User: The target is the GCN5-related N-acetyltransferase from Ferrimonas balearica.

Target sequence: MFTLPIDDDIKLALLGPEHAARLFELVLANRDHLSHFLAWPGLVQQQEDSRQYLCQMLGEYGEGHSLTCGVLLDNELVGMMDLRGLDARRVGVLGYWLAEAYQGRGIVTRAARGLIRYGFVQLELEKIELRCAVSNHRSQAVAERLGCELEGTLRRAELVNGHCFDHRVYGLMRNQWQSG

Starting minibinder sequence: SEEEREVRILGRPLRAVFVERGDEASANVSDPRTGDRYRLLVQRKREDGETRFRPYLFVFSRLSMPSLLSQETEGDDEDKADIALAFLRDLER

Computed backbone of the complex, before any changes:
């Protein structure tokens, strides 16, 4: 399994279709929690759906469109993190989710710092964006701890399970990251 | 084999070229106005003498993590591209 070490207990892993059972079980166990701000957890109905997701994300990685990783804590899958929307502008969008039981331990911030470094250094990005619902205070706190600058609010940005959310858009420029 | 079809995804008329390989057919679709990308995938599964199709629409958006939409259907040796078109019409409702 190809991994990016983050620190003593956290790694990011390039997951394959053989990880589908573990991913499916994790999503199922966290469906209600994840559905507050994410539209897709209710749409994952069987293990094959998770297998197809992982296959498609590997394909996207091979085409240079995204990098999608499992978040491992002591080799246990606890969430997912990605850089997506990669294109000629050298801008990537950071996204993630974490199982409810692992909230509040700094896992997202630590993992994100490592993936951001990879994005700026290895992928040669010029900017990394993070978007979150205005009411998603955990994700806003993550963006702030990562040193991201609030760039604006997109009103009625996403419909999630009958609720229309406004999004805050955060950006981190390569030169801001280097100077910090 | 390849087969071109007009599709409507999230209210936008787009062109999809379906490529069939065994029990699967797929199409990559781009929206040049938004930069959004989509992948249609249809899998055929034969179980207990029944044929079922599972179409997927993968939405690759900058705004959120990739979305997966799916709906399993039964069919009698249906064209996989036709299954995808029917699925997309159902999503529009």
């Amino acid at each position: 399994m190809f991994t990016l070490p983050i620190d003593d207990d956290i790694k990011l892993a390039l997951l394959g279709p053989e990880h589908a059972a573990r991913l499916f079980e994790l999503v199922l166990a966290n469906r209600d929690h994840l559905s507050h701000f994410l539209a897709w957890p209710g749409l994952v109905q069987q293990q094959e759906d998770s297998r197809q997701y992982l296959c498609q994300m590997l394909g996207e990685y091979g085409e240079g469109h995204s990098l999608t990783c499992g978040v491992l804590l002591d080799n246990e899958l606890v969430g997912m993190m990605d850089l997506r929307g990669l294109d000629a502008r050298r801008v990537g969008v950071l996204g993630y989710w974490l199982a409810e039981a692992y909230q509040g331990r700094g896992i997202v911030t630590r993992a994100a710092r490592g993936l951001i470094r990879y994005g700026f250094v290895q992928l040669e990005l010029e900017k990394i964006e993070l978007r979150c619902a205005v009411s998603n205070h955990r994700s806003q706190a993550v963006a702030e701890r990562l040193g991201c600058e609030l760039e604006g609010t997109l009103r009625r940005a996403e419909l999630v399970n009958g609720h229309c959310f406004d999004h805050r858009v955060y950006g981190l420029m390569r030169n801001q990251w280097q100077s910090g | 084999s390849e087969e071109e079809r007009e599709v409507r995804i999230l209210g936008r008329p787009l062109r999809a070229v379906f490529v069939e390989r065994g029990d699967e057919a797929s199409a990559n679709v781009s929206d040049p106005r938004t930069g959004d990308r989509y992948r249609l995938l249809v899998q055929r599964k034969r179980e207990d003498g029944e044929t079922r199709f599972r179409p997927y629409l993968f939405v690759f958006s900058r705004l959120s993590m990739p979305s997966l939409l799916s709906q399993e259907t039964e069919g009698d040796d249906e064209d996989k591209a036709d299954i995808a078109l029917a699925f997309l019409r159902d999503l529009e409702r």

All structures and binding effects here are predicted rather than measured.

The first candidate is L69Y, on strand 6 of the binder, where leucine rests against target L43. What happens?

Expert: This edit is expected to enhance affinity, and it enters the parent sequence. Y69 still lies against L43, and its larger ring may cover that hydrophobic side chain better. Elsewhere, binder R39 loses its salt bridge to target E60.

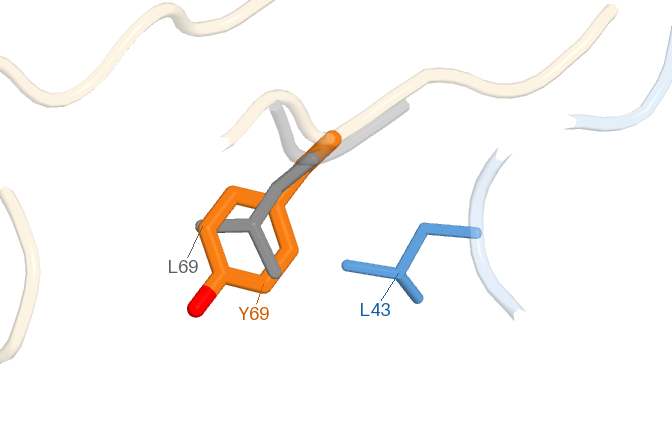
L69Y beside target L43, with the old side chain in gray, the new one in orange and the target in blue. In every panel, a dashed line is a polar contact in that particular model; the text follows the consensus of the predictions, so the two can differ.

User: What about R39K/E50R? On strand 4, R39 hydrogen-bonds to target Q56, while E50 on strand 5 has no stable target contact.

Expert: Predicted affinity is essentially unchanged, so the parent sequence stays. K39 keeps the hydrogen bond and also leans on Q56, suggesting that either long, positive side chain serves. R50 does not engage the target.

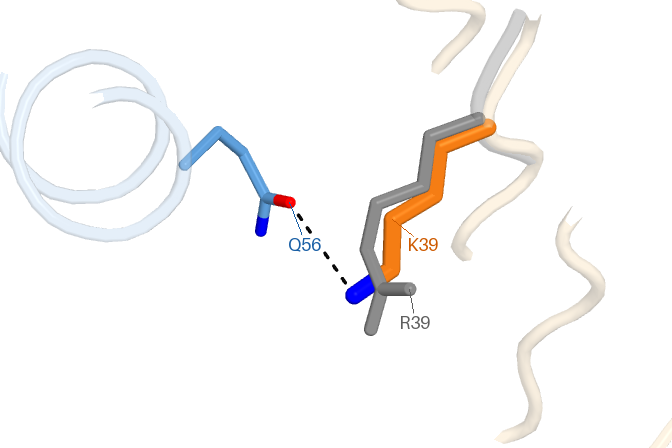
R39K with target Q56.

User: How does R37E/Y56Q/P66L fare? R37 forms a salt bridge with target E60 and touches H65. Y56 hydrogen-bonds to target D49 and lies against D49 and Q52, and loop residue P66 meets target M57.

Expert: It is expected to reduce affinity greatly and is dropped. No reliable bound arrangement emerges, so the new contacts are unknown. A negative charge near target E60 and the loss of an aromatic ring could both hurt, but the edits cannot be separated.

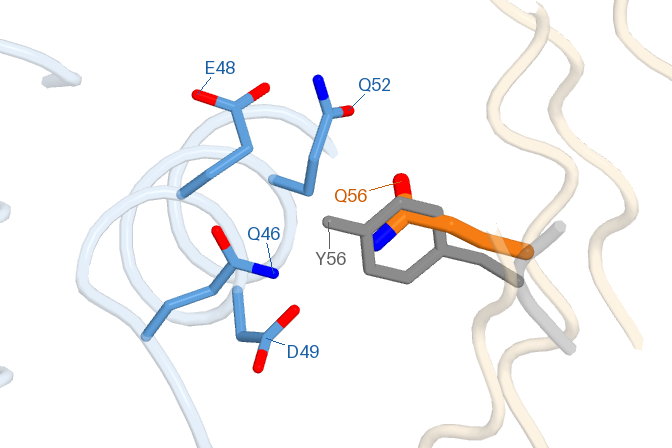
Y56Q with target Q46, E48, D49 and Q52.

User: And L63D, where the loop leucine sits against target R131?

Expert: Affinity is expected to stay about level, and the edit is not kept. D63 forms a salt bridge with R131, which may only repay the lost packing and the cost of stripping water from the charges.

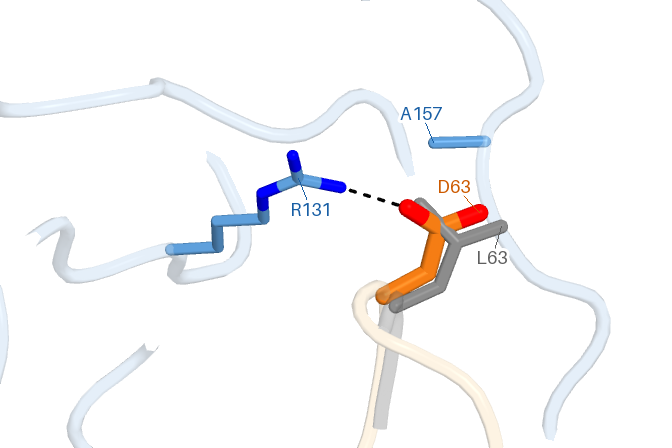
L63D with target R131 and A157.

User: The next candidate is L10F/L68A. Loop residue L10 has no lasting target contact, and L68 on strand 6 grazes target L43, D49 and Y53.

Expert: The pair is expected to enhance affinity, and both edits join the parent sequence. A68 only brushes L43, F10 stays off the target, and binder M65 gains contact with target G95. Alanine might relieve crowding, or phenylalanine might support the fold, but neither is tested alone.

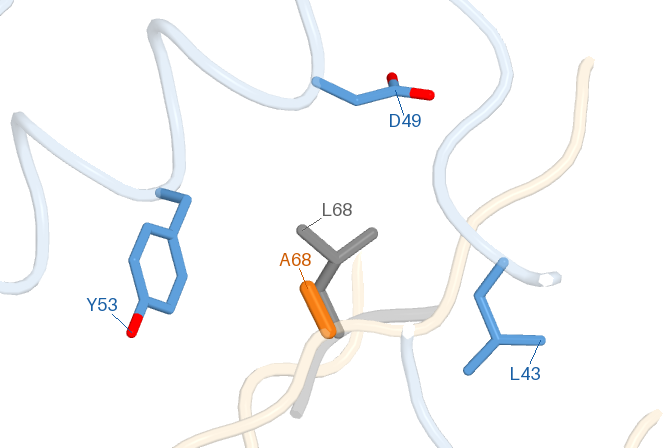
L68A with target L43, D49 and Y53.

User: What does Y56G do? This strand 5 tyrosine covers target D49 and Q52 and hydrogen-bonds to D49.

Expert: A large reduction in affinity is expected, so Y56 stays. Glycine has no side chain to reach the target helix, and binder R54 loses its contacts with target Q45 and Q46. New links from binder R39 to target E60 and binder S70 to target D49 apparently cannot replace the ring. Glycine may also loosen the strand.

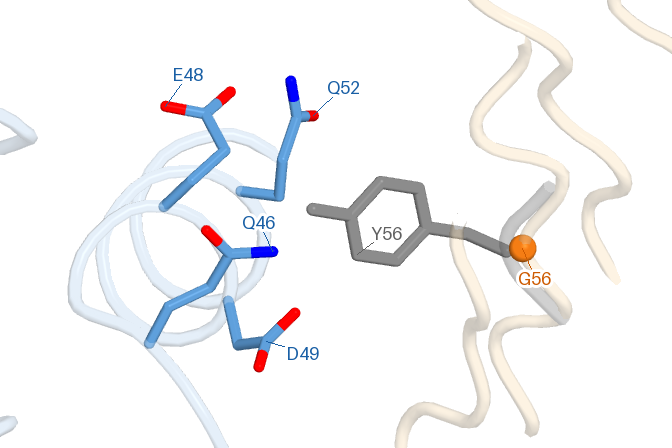
Y56G with target Q46, E48, D49 and Q52.

User: On the same strand, F58 rests on target Q52 and Q56. What about F58Y?

Expert: That is expected to reduce affinity and is set aside. Y58 keeps Q56 but loses Q52. Binder R39 and Q43 gain links to target E60 and E48, respectively, while binder S61 and R62 lose backbone hydrogen bonds to target R84. The added hydroxyl may alter how the sheet sits on the helix.

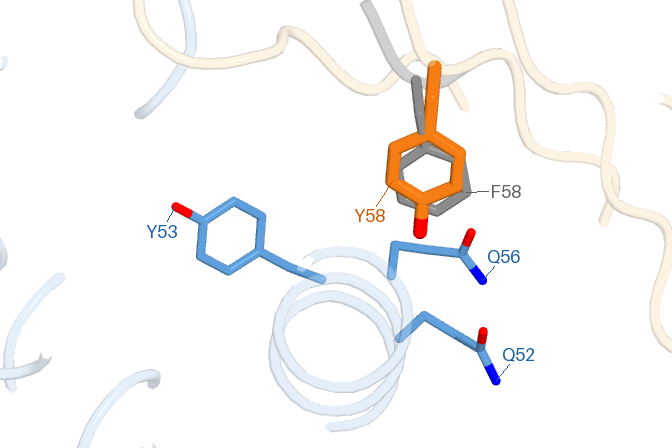
F58Y with target Q52, Y53 and Q56.

User: R54, also on strand 5, forms a salt bridge with target D49, hydrogen-bonds to Q45 and touches Q46. How does R54S do?

Expert: Lower affinity is expected, and the parent sequence keeps R54. Serine holds none of those contacts, probably because it lacks both the reach and the positive charge.

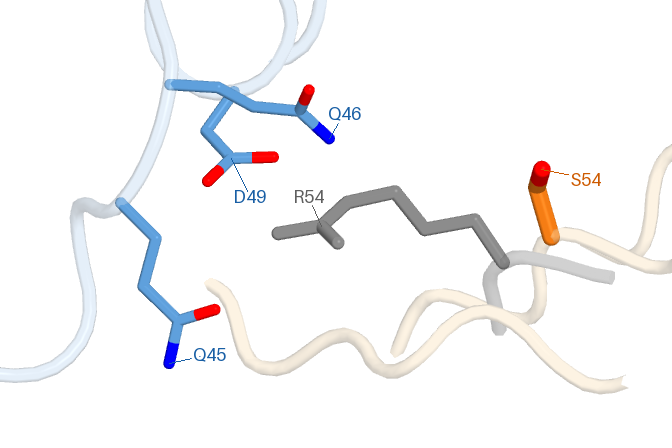
R54S with target Q45, Q46 and D49.

User: And R54H, replacing the same partner of target Q45, Q46 and D49?

Expert: Histidine is expected to reduce affinity sharply and is not adopted. This candidate cannot be placed on the target with confidence. Being shorter and mostly neutral, histidine is plausibly a poor substitute beside D49, though no contacts explain why it fares worse than serine.

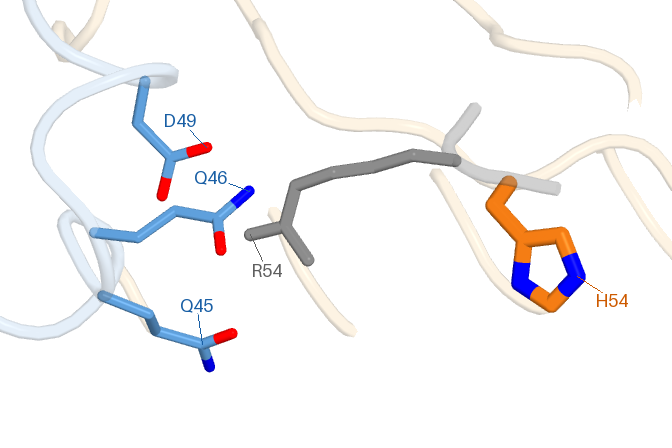
R54H laid onto the pose of the parent sequence, with target Q45, Q46 and D49.

User: What about R37E/R62K? On strand 4, R37 pairs with target E60 and touches H65. Loop residue R62 makes backbone-mediated hydrogen bonds with target R84 and G85, rests on G85 and V93, and forms a salt bridge with E129, close to the positive R89.

Expert: Together they are expected to reduce affinity, so neither is kept. E37 loses both partners. K62 touches target G85 and pairs with D87 instead, still near R89. Binder Q43 gains a hydrogen bond to target E48, and binder M65 leaves target G95. Charge reversal beside target E60 is a plausible cause, but R62K may contribute.

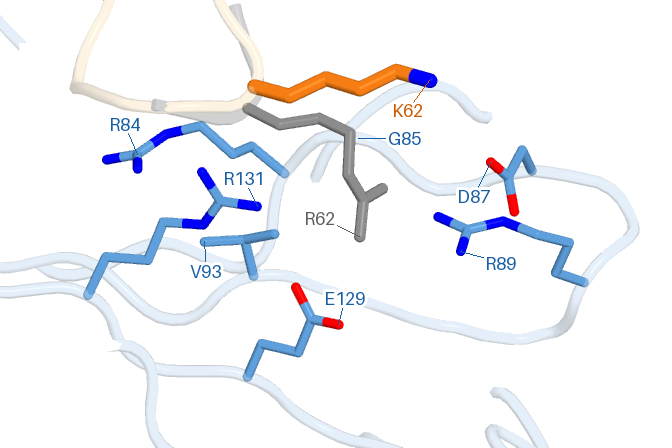
R62K with target R84, G85, D87, R89, V93 and E129.

User: Next is R54E/A68M. R54 engages target Q45, Q46 and D49, while A68 just reaches target L43.

Expert: Predicted affinity falls steeply, leaving the parent sequence as it is. The binding geometry is too uncertain to read. Glutamate could repel target D49, consistent with the other losses at binder position 54, although the bulkier methionine may also matter.

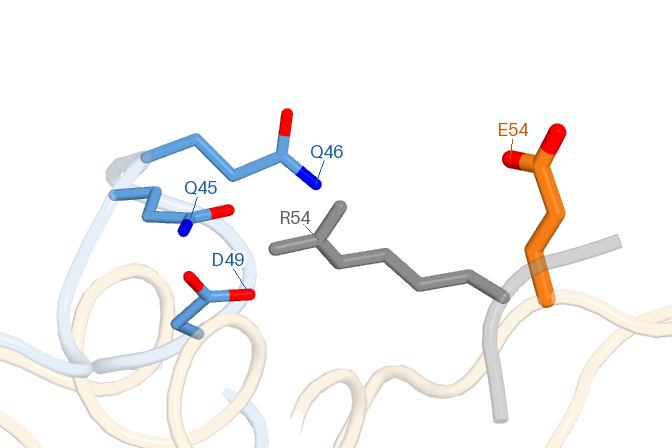
R54E laid onto the pose of the parent sequence, with target Q45, Q46 and D49.

User: What happens with S61E? This loop serine has a backbone hydrogen bond to target R84.

Expert: The edit is expected to reduce affinity greatly and is discarded. The backbone bond survives, but binder R62 loses its hydrogen bond to target G85 and its salt bridge to E129, and binder R54 loses its bond to target Q45. A larger, charged residue may distort the loop, though these lost contacts need not be the cause.

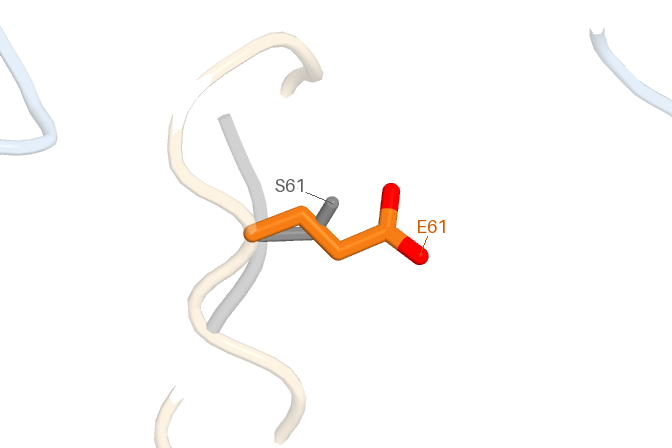
S61E, with no target residue close enough to be drawn.

User: And S70A, on strand 6, where serine only skims target L43 and D49?

Expert: A large drop in affinity is expected, so S70 remains. A70 makes no stable target contact and the binder shifts, with its R62 losing the backbone bond to target R84 and its M65 losing target G95. The hydroxyl may help set the binder's position, since its faint direct contacts hardly explain the effect.

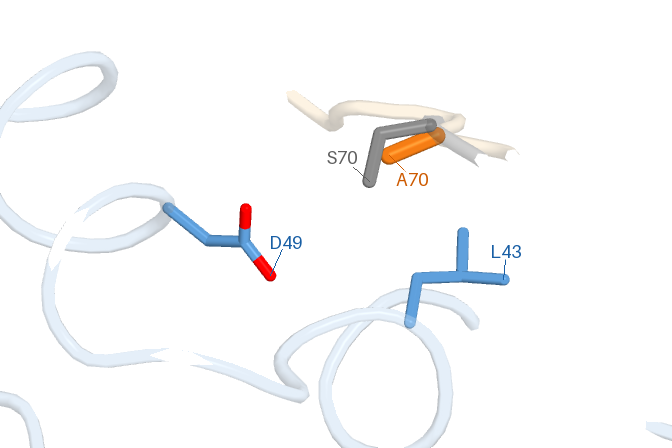
S70A with target L43 and D49.

User: How about Y56R/R62G/M65V? Y56 contacts target D49 and Q52, and R62 contacts target R84, G85, V93 and E129. Loop residue M65 nestles against target D82, G95, Y96 and W97.

Expert: This candidate is expected to reduce affinity severely and is not carried forward. No dependable complex is predicted. Losing the tyrosine might suffice, judging by Y56G, but a more flexible loop and a shorter side chain at binder position 65 could add to the damage.

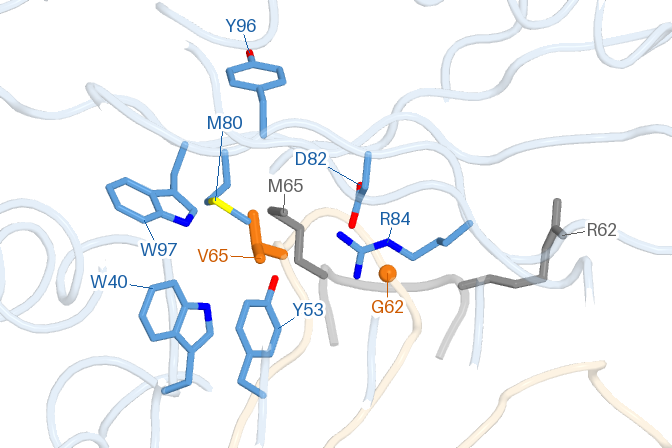
M65V and R62G with target W40, Y53, M80, D82, R84, Y96 and W97.

User: What of S30V/K45R/T73V? S30 on strand 3 and T73 in a loop have no persistent target contacts, and K45 on strand 4 lightly touches target E48.

Expert: The combination is expected to enhance affinity and becomes the parent sequence. Neither valine engages the target, and R45 still only grazes E48. Binder Q43 gains a hydrogen bond to E48, while binder M65 loses target G95. The benefit may be indirect, as valine favors strands, but no single edit can be credited.

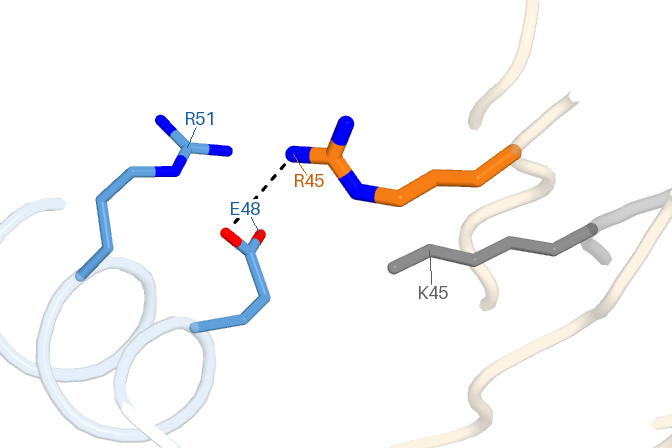
K45R with target E48 and R51.

User: And R62P? The arginine hydrogen-bonds with target R84 and G85, lies against G85 and V93, and pairs with E129 near R89.

Expert: Little change in affinity is expected, so the parent sequence stands. P62 retains a backbone hydrogen bond to R84 and the contact with V93. A stiffer loop and less repulsion from R89 may offset the lost interactions. This tolerance also points toward R37E as the problem in R37E/R62K, without proving it.

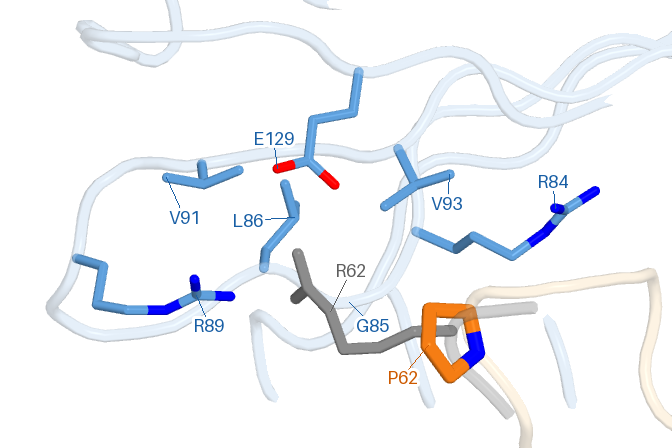
R62P with target R84, G85, R89, V93 and E129.

User: Which design is best overall, and what does this target want from a binder?

Expert: The best carries L10F/S30V/K45R/L68A/L69Y/T73V, a set expected to enhance affinity greatly over the start, and its interface is predicted with confidence.

Final sequence: SEEEREVRIFGRPLRAVFVERGDEASANVVDPRTGDRYRLLVQRRREDGETRFRPYLFVFSRLSMPSAYSQEVEGDDEDKADIALAFLRDLER

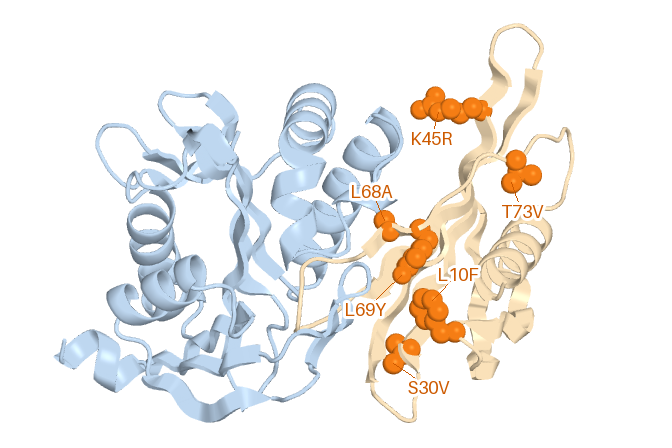
The final complex, with the target in pale blue, the binder in pale orange and side chains that differ from the start as orange spheres.

The predictions favor a binder sheet that lays aromatic rings on the target helix and flanks them with positive charges. Binder Y56 and F58 cover target D49, Q52 and Q56, while binder R54 pairs with target D49, and binder R37 and R39 with target E60. Lysine appears acceptable at binder position 39. Beside target L43, tyrosine is preferred to leucine at binder position 69, and alanine is accommodated at 68.

They also favor a binder loop that holds target R84 through backbone hydrogen bonds and places its own M65 against target M80, D82 and W97. Side chains are freer at binder positions 62 and 63, which tolerate proline and aspartate, respectively. The predictions argue against replacing binder R54 or Y56, adding a hydroxyl to F58, and probably reversing the charge at 37. They favor keeping serine at 61 and 70, however little those side chains seem to touch.